Designing a minibinder against phosphoadenosine phosphosulfate reductase

Target, phosphoadenosine phosphosulfate reductase: MNVKEIVERHQRIALQFSGGKDSLALLYQMRPYWDRLTVYWLDTGDSFPETHELVEQLEQIVPHFERIEGRQPDVILAYGIPADIVPANATPIGIAAKGSGALIQDRYSCCMRSLMLPMHERMKADGITLVIRGQKASDRMRAPIKSGHVEDGIEYLFPLEGWDDSRVFAFLHEQGIALPRYYEVMRTSPDCMTCSAYWEDGRAAYLKRYHPEAYEEYQRRLNTISDATAEAITHFNMEIGG

Starting binder: HKTLEELSFIEFWRLYGELLDAMIEFAKEYRKLPEGEKRAAEEEFLAFVKENFPALTDDNTDEFFEDFFDYLN

In silico complex, binder last:
Amino acid sequence: MNVKEIVERHQRIALQFSGGKDSLALLYQMRPYWDRLTVYWLDTGDSFPETHELVEQLEQIVPHFERIEGRQPDVILAYGIPADIVPANATPIGIAAKGSGALIQDRYSCCMRSLMLPMHERMKADGITLVIRGQKASDRMRAPIKSGHVEDGIEYLFPLEGWDDSRVFAFLHEQGIALPRYYEVMRTSPDCMTCSAYWEDGRAAYLKRYHPEAYEEYQRRLNTISDATAEAITHFNMEIGG
Amino acid sequence: HKTLEELSFIEFWRLYGELLDAMIEFAKEYRKLPEGEKRAAEEEFLAFVKENFPALTDDNTDEFFEDFFDYLN
């Protein structure tokens, strides 16, 4: 409805592209405005080769396209591999206190440091005043803001906020837009290829088949988390008689 | 300097992350200190936090950091 009016009141406009189905649908939904906006893709440092291939294709047809180098490898080195189960003694503070062990961080801290902060820093550096994202109300991992929200001098617009996944897939099909191969197997939109905070989403099977070196790293990360967690669980069970 | 209520979501995360980084580095150095030097280091760090992260401090800051220092011991 008022997308045109919102776009027209800003000079520096960013569309944040992740390479997932939602951001791809967003990109094509916003096609009338491609001359007015810059598409930003953050290469996490652990992005899928298939995502790189998609981005290379989009760079040929999108007038204003920028890459941002993400920080994931440095963040993992400094703060640990991402997990949903994090023993307190495996955290950066826990390791600093006890002097050794595996280094593990929660997935939200990893994403904030690796993805969200570098993207935000680039938005501020480039003078962006309108940020357009493919966030939907149905997303589990969405920011708790709606279209029209203004924060730190930036207005946010979520053209797909009323959509569900079936609407996204239908739109892409109608437009004849192919999705990367990982959507044949994986049930989540992947930013980082070897992210150890996701499992039971088809990732292990996909990596084992198509990216065996990445599978070895993913496996190493899950084993690390498993070992650190098992140590804590062993002590819990001893305390209660198990 | 902004107050806590004036911080955007991203600004809050950045400041909070910087404070956590400072705490990590303090913990690394703290465990190397002779026992007799630890209390002075604790007082110095708390003052550093209040000076450099005022938006994140409140009436509970002293109690929070006493618990943190106890954890490190």
């Amino acid at each position: 409805m008022n997308v045109k009016e919102i776009v027209e009141r800003h000079q520096r406009i960013a569309l944040q592209f992740s390479g997932g189905k939602d951001s791809l649908a967003l990109l094509y939904q916003m096609r009338p405005y491609w001359d007015r906006l810059t598409v930003y893709w953050l290469d996490t440092g652990d992005s899928f080769p298939e995502t790189h291939e998609l981005v290379e294709q989009l760079e040929q047809i999108v007038p204003h396209f920028e890459r941002i180098e993400g920080r994931q490898p440095d963040v993992i080195l400094a703060y640990g591999i991402p997990a949903d189960i994090v023993p307190a003694n495996a955290t950066p503070i826990g390791i600093a206190a006890k002097g050794s062990g595996a280094l593990i961080q929660d997935r939200y801290s990893c994403c904030m440091r690796s993805l969200m902060l570098p993207m935000h820093e680039r938005m501020k550096a480039d003078g962006i005043t309108l940020v357009i994202r493919g966030q939907k109300a149905s997303d589990r991992m969405r920011a708790p803001i709606k279209s029209g929200h203004v924060e730190d001098g930036i207005e946010y617009l979520f053209p797909l906020e009323g959509w569900d996944d079936s609407r996204v897939f239908a739109f892409l099909h109608e437009q004849g837009i192919a999705l990367p191969r990982y959507y044949e197997v994986m049930r989540t939109s992947p930013d980082c290829m070897t992210c150890s905070a996701y499992w039971e989403d088809g990732r292990a099977a996909y990596l084992k088949r198509y990216h065996p070196e990445a599978y070895e790293e993913y496996q190493r990360r899950l084993n690390t988390i498993s070992d650190a967690t098992a140590e804590a669980i062993t002590h819990f069970n001893m305390e209660i008689g198990g | 300097h902004k107050t806590l209520e004036e911080l955007s979501f991203i600004e809050f995360w950045r400041l909070y992350g910087e404070l956590l980084d400072a705490m990590i580095e303090f913990a690394k150095e703290y465990r190397k200190l002779p026992e007799g030097e630890k209390r002075a280091a604790e007082e110095e760090f708390l003052a550093f936090v209040k000076e450099n992260f005022p938006a994140l401090t409140d009436d509970n800051t002293d109690e929070f950091f006493e618990d943190f220092f106890d954890y490190l011991n």

All structures and outcomes here are computed predictions, not laboratory measurements.

1. What happens to binding when the binder carries W13→F + D21→Y + I24→Q? In the starting parent, W13 rests on target M112, D21 hydrogen-bonds to target Y79 and salt-bridges target R113, and I24 lies against target Y79 and P92. Result: Predicted binding deteriorates sharply, and the parent stays. No reliable pose emerges, so contacts cannot show which mutation is responsible.

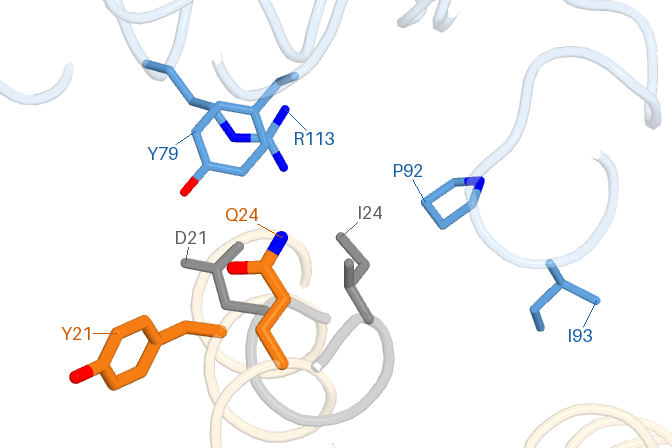
Binder I24→Q and D21→Y near target Y79, P92 and R113, with old side chains gray, new ones orange and target residues blue. Dashes in these pictures mark polar contacts in a single prediction; some don't hold up in repeat predictions, and the text doesn't count them.

2. Would dropping L20→E + K28→R mean missing a better binder? On binder helix 1, L20 grazes target R113 and K28 contacts target A96. Result: Yes; predicted binding improves, and this becomes the parent. E20 forms a salt bridge with target R113, while R28 only brushes target A96. Pairing an acid with the arginine plausibly explains the gain, though neither mutation is tested alone.

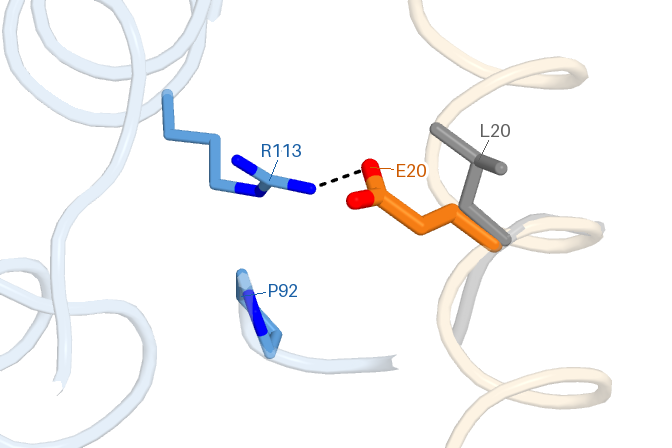
Binder L20→E beside target P92 and R113.

3. Does S8→T + G17→L + Y71→F compromise recognition? Binder S8 contacts target E151, G17 has no steady partner, and Y71, on helix 3, hydrogen-bonds to target N89 and touches target G94. Result: No, predicted recognition improves, and all three are kept. T8 retains its contact, L17 reaches target M112 and R113, and F71 trades the hydrogen bond for contact with target I93. Burying more nonpolar surface probably helps.

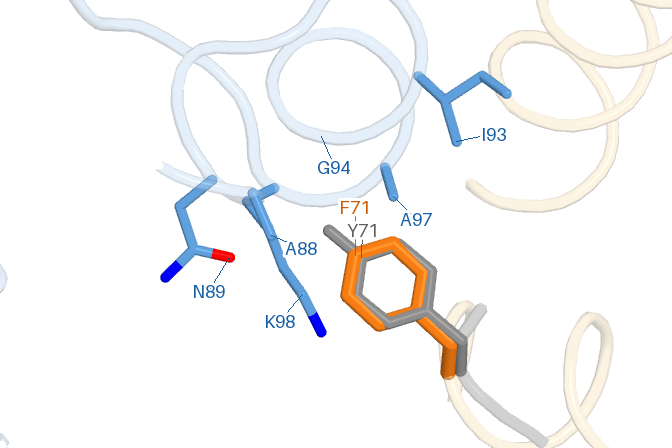
Binder Y71→F among target N89, I93 and G94.

4. Should L17→M + A27→G + F68→M go forward? Binder L17 lies against target M112 and R113, A27 meets target A96, and F68 grazes target I93. Result: No; predicted binding falls steeply. M17 adds target S109, but G27 hardly reaches the target, M68 loses contact, and binder F9 loses its backbone hydrogen bond to target E151. Glycine may also loosen this part of helix 1.

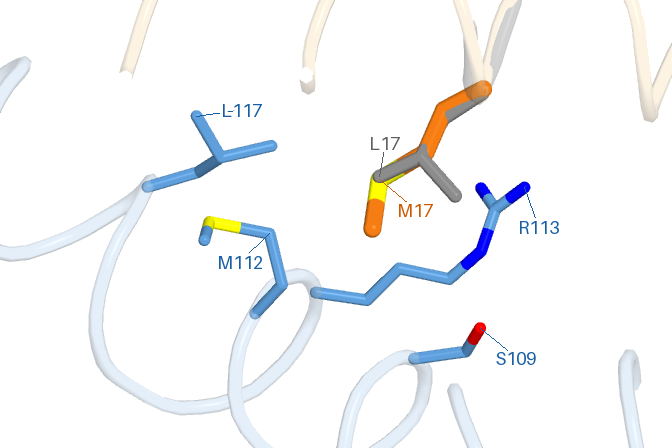
Binder L17→M near target S109, M112 and R113.

5. Would E20→R + D21→S + R28→K + R31→Y make a stronger or weaker binder? Binder E20 and D21 pair with target R113, D21 also bonds to target Y79, R28 touches target A96, and R31 hydrogen-bonds to the backbone of target A97. Result: Much weaker in prediction, so the parent stays. There is no dependable pose, but replacing both acids, one with a positive residue, could repel target R113.

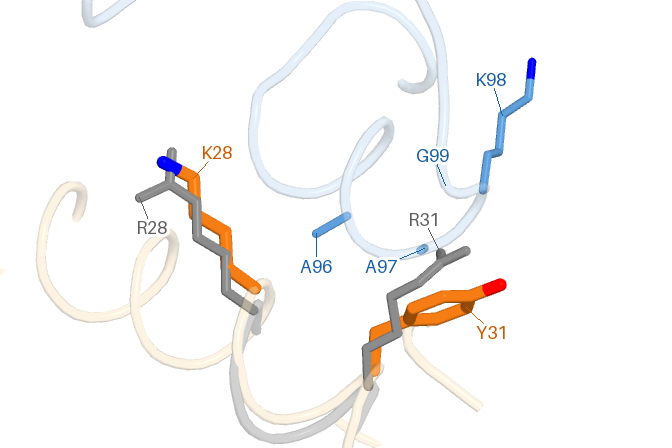
Binder R31→Y and R28→K beside target A96, A97, K98 and G99.

6. How does binding change with L17→F + D21→A + R28→Q + R31→H? Binder L17 and D21 together engage target M112, R113 and Y79, while R28 and R31 meet target A96 and A97. Result: Predicted binding deteriorates, and the variant is dropped. F17 adds target S109 and L117, and H31 keeps the backbone bond, but Q28 barely reaches the target and A21 has no steady partner. Losing the polar bonds at position 21 may outweigh the extra packing.

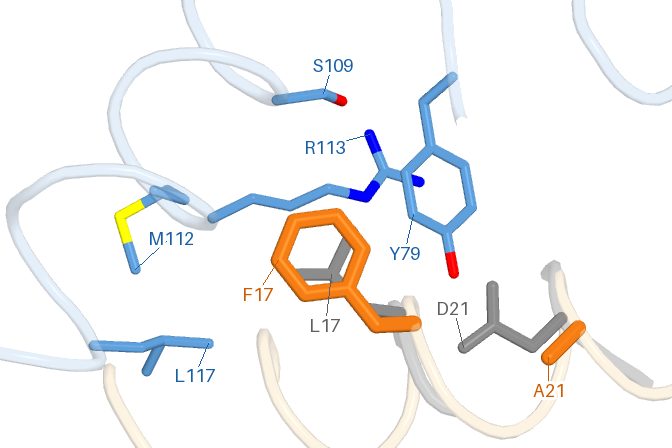
Binder L17→F and D21→A near target Y79, M112 and R113.

7. Would discarding W13→M + I24→F + R31→Y cost us a better binder? Binder W13 covers target Y108 and M112, I24 nestles against target Y79, P92 and I93, and R31 bonds to target A97. Result: No, discard it; predicted binding declines severely. No convincing pose remains. Methionine may cover too little surface, or phenylalanine may crowd the space isoleucine fills.

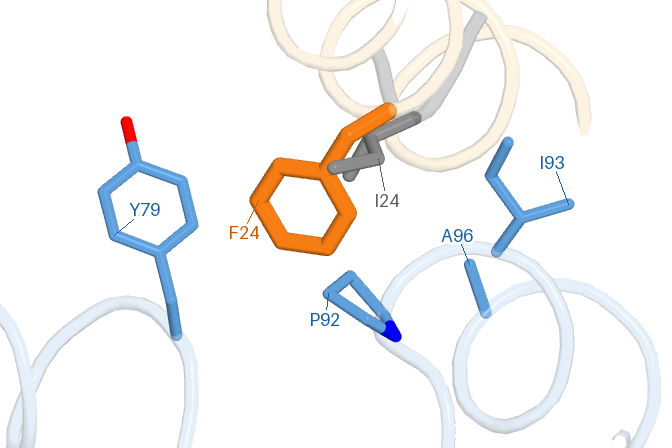
Binder I24→F among target Y79, P92 and I93.

8. Is recognition compromised by F9→N + R14→Y + D21→Y? Binder F9 contacts target M112 and bonds through its backbone to target E151, R14 skims target L117, H120 and E121, and D21 links target Y79 and R113. Result: Yes, predicted recognition suffers greatly, and the parent stays. With the pose uncertain, lost nonpolar packing at 9 and excess bulk at 21 are only possible causes.

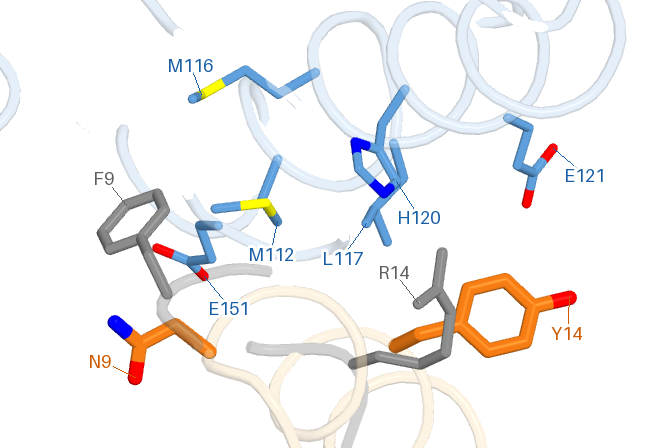
Binder F9→N and R14→Y near target M112, H120 and E151.

9. Should T8→S + I10→E + L17→T be carried forward? Binder T8 touches target E151, I10 rests on target L117 and H120, and L17 on target M112 and R113. Result: No; it is predicted to undermine binding. S8 keeps its contact, but E10 loses target L117 and sits near the negative target E151. T17 gains a backbone hydrogen bond with target R113 but loses target M112. Repulsion and reduced nonpolar packing are likely contributors.

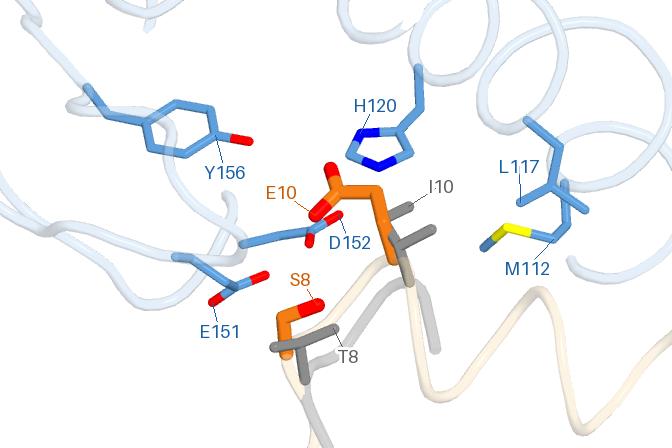
Binder I10→E and T8→S near target L117, H120 and E151.

10. Is the binder stronger or weaker with E6→Q + M23→G + P34→S + F64→Y? Of these binder residues, only M23 has a steady partner, target I93. Result: Stronger in prediction, and this becomes the parent. G23 merely brushes target I93, and the other three still make no lasting contact. The contacts do not explain the gain.

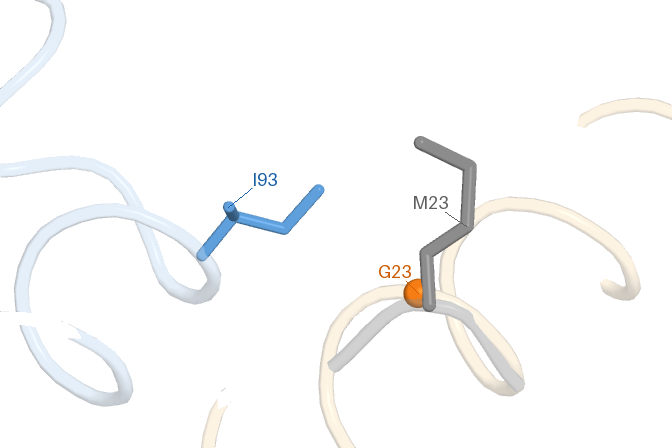
Binder M23→G beside target I93.

11. What happens to binding with D21→Q + N60→I + D62→E? Binder D21 hydrogen-bonds to target Y79 and salt-bridges target R113; N60 and D62 have no steady target contact. Result: Predicted binding improves, giving a new parent. Q21 keeps the hydrogen bond without the salt bridge, and I60 and E62 remain unengaged. Charge at 21 thus seems dispensable, perhaps because binder E20 still pairs with target R113, but the improvement itself is unexplained.

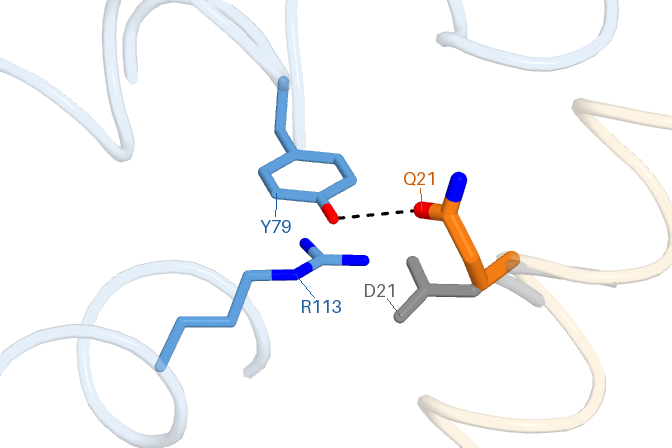
Binder D21→Q beside target Y79 and R113.

12. Would skipping E20→P + R31→Q + F71→W + L72→F mean missing a better binder? Binder E20 pairs with target R113, R31 lies on target A97 and G99, F71 contacts target A88, N89 and G94, and L72 grazes target I93 and A97. Result: No, skip it; predicted binding drops sharply. No trustworthy pose is found. Proline removes the acid and probably distorts helix 1.

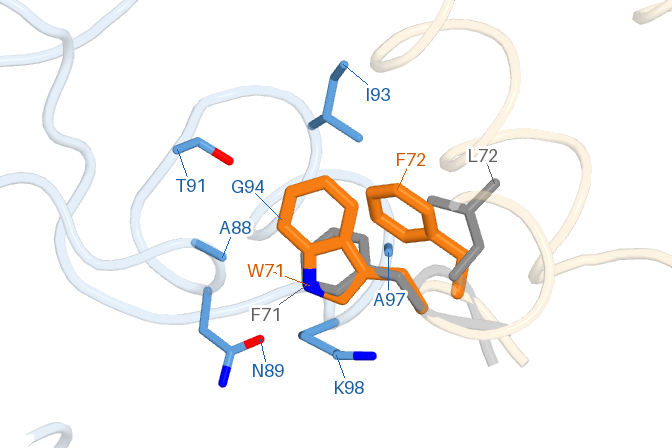
Binder F71→W and L72→F, laid onto the parent's pose, near target N89, I93 and A97.

13. Does R14→H + F71→T compromise recognition? Binder R14 lightly touches target L117, H120 and E121, while F71 sits against target A88, N89 and G94. Result: Yes, predicted recognition is badly compromised, and the parent stays. H14 settles against target L117, but T71 has no steady contact. Losing the aromatic ring on helix 3 is the likelier cause.

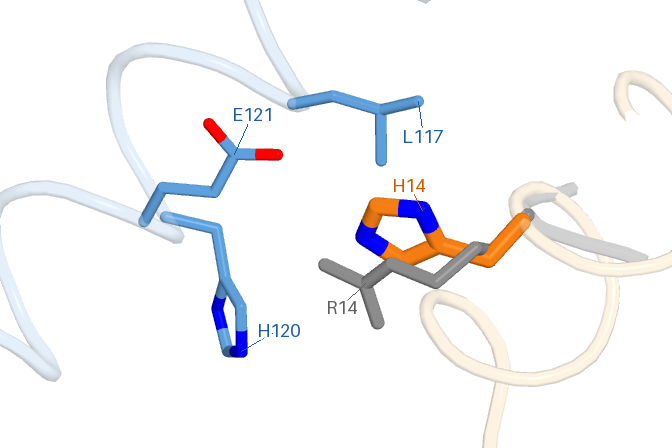
Binder R14→H near target L117, H120 and E121.

14. Should F9→H + L17→Q + R31→Q be adopted? Binder F9 covers target M112 and M116, L17 leans on target R113, and R31 on target A97 and G99. Result: No; predicted binding is far poorer. The complex has no reliable pose. More polar side chains at 9 and 17 may be poor substitutes for hydrophobic packing.

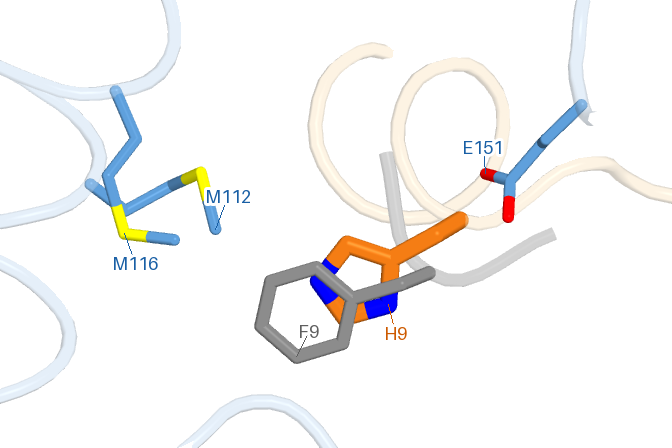
Binder F9→H near target M112, M116 and E151.

15. Would you call L17→Y + G23→P + R31→P stronger or weaker? Binder L17 contacts target R113, G23 grazes target I93, and R31 meets target A97 and G99. Result: Far weaker in prediction, so the parent stays. No clear pose emerges. Proline cannot donate a backbone hydrogen bond, so two within helix 1 probably disrupt the main binding surface.

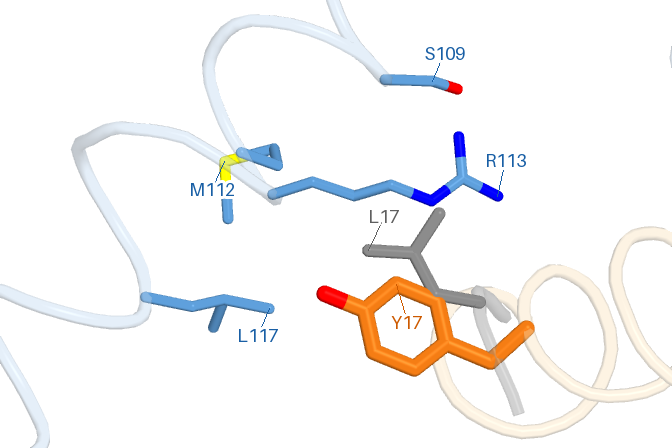
Binder L17→Y, laid onto the parent's pose, near target S109, M112 and R113.

The best design is variant 11, which also inherits the mutations of variants 2, 3 and 10 and is predicted to bind far better than the start.

Final binder: HKTLEQLTFIEFWRLYLELEQAGIEFAREYRKLSEGEKRAAEEEFLAFVKENFPALTDDITEEYFEDFFDFLN

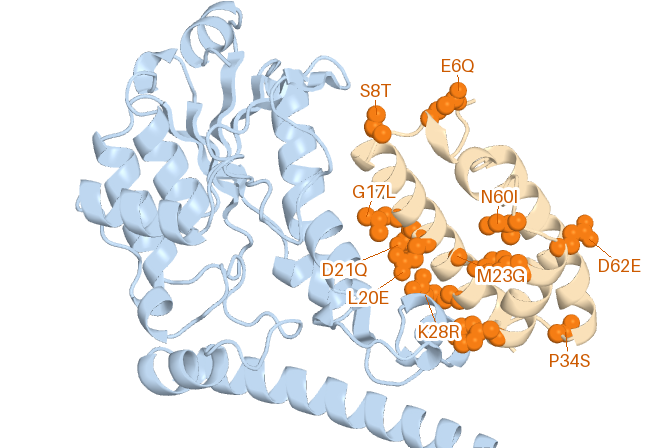
The final complex, with the target pale blue, the binder pale orange and side chains that differ from the start as orange spheres.

The predictions favor an unbroken helix 1 with a largely nonpolar face: F9 on target M112 and M116, I10 on target L117 and H120, W13 on target Y108, S109 and M112, leucine at 17 along target R113, and I24 against target Y79, P92 and I93. Within that face, they favor an acid at 20 for target R113 and a hydrogen-bonding partner such as glutamine at 21 for target Y79. Binder A27 and R31 extend the contact over target A96, A97 and G99. On helix 3, phenylalanines at 68 and 71 cover target A88, N89, I93 and G94.

The predictions disfavor prolines in helix 1, an acid at 10 near target E151, positive charge at 20, polar replacements at 9 or 17, and a small side chain at 71. Because every variant combines mutations, each of these single-position preferences is an inference.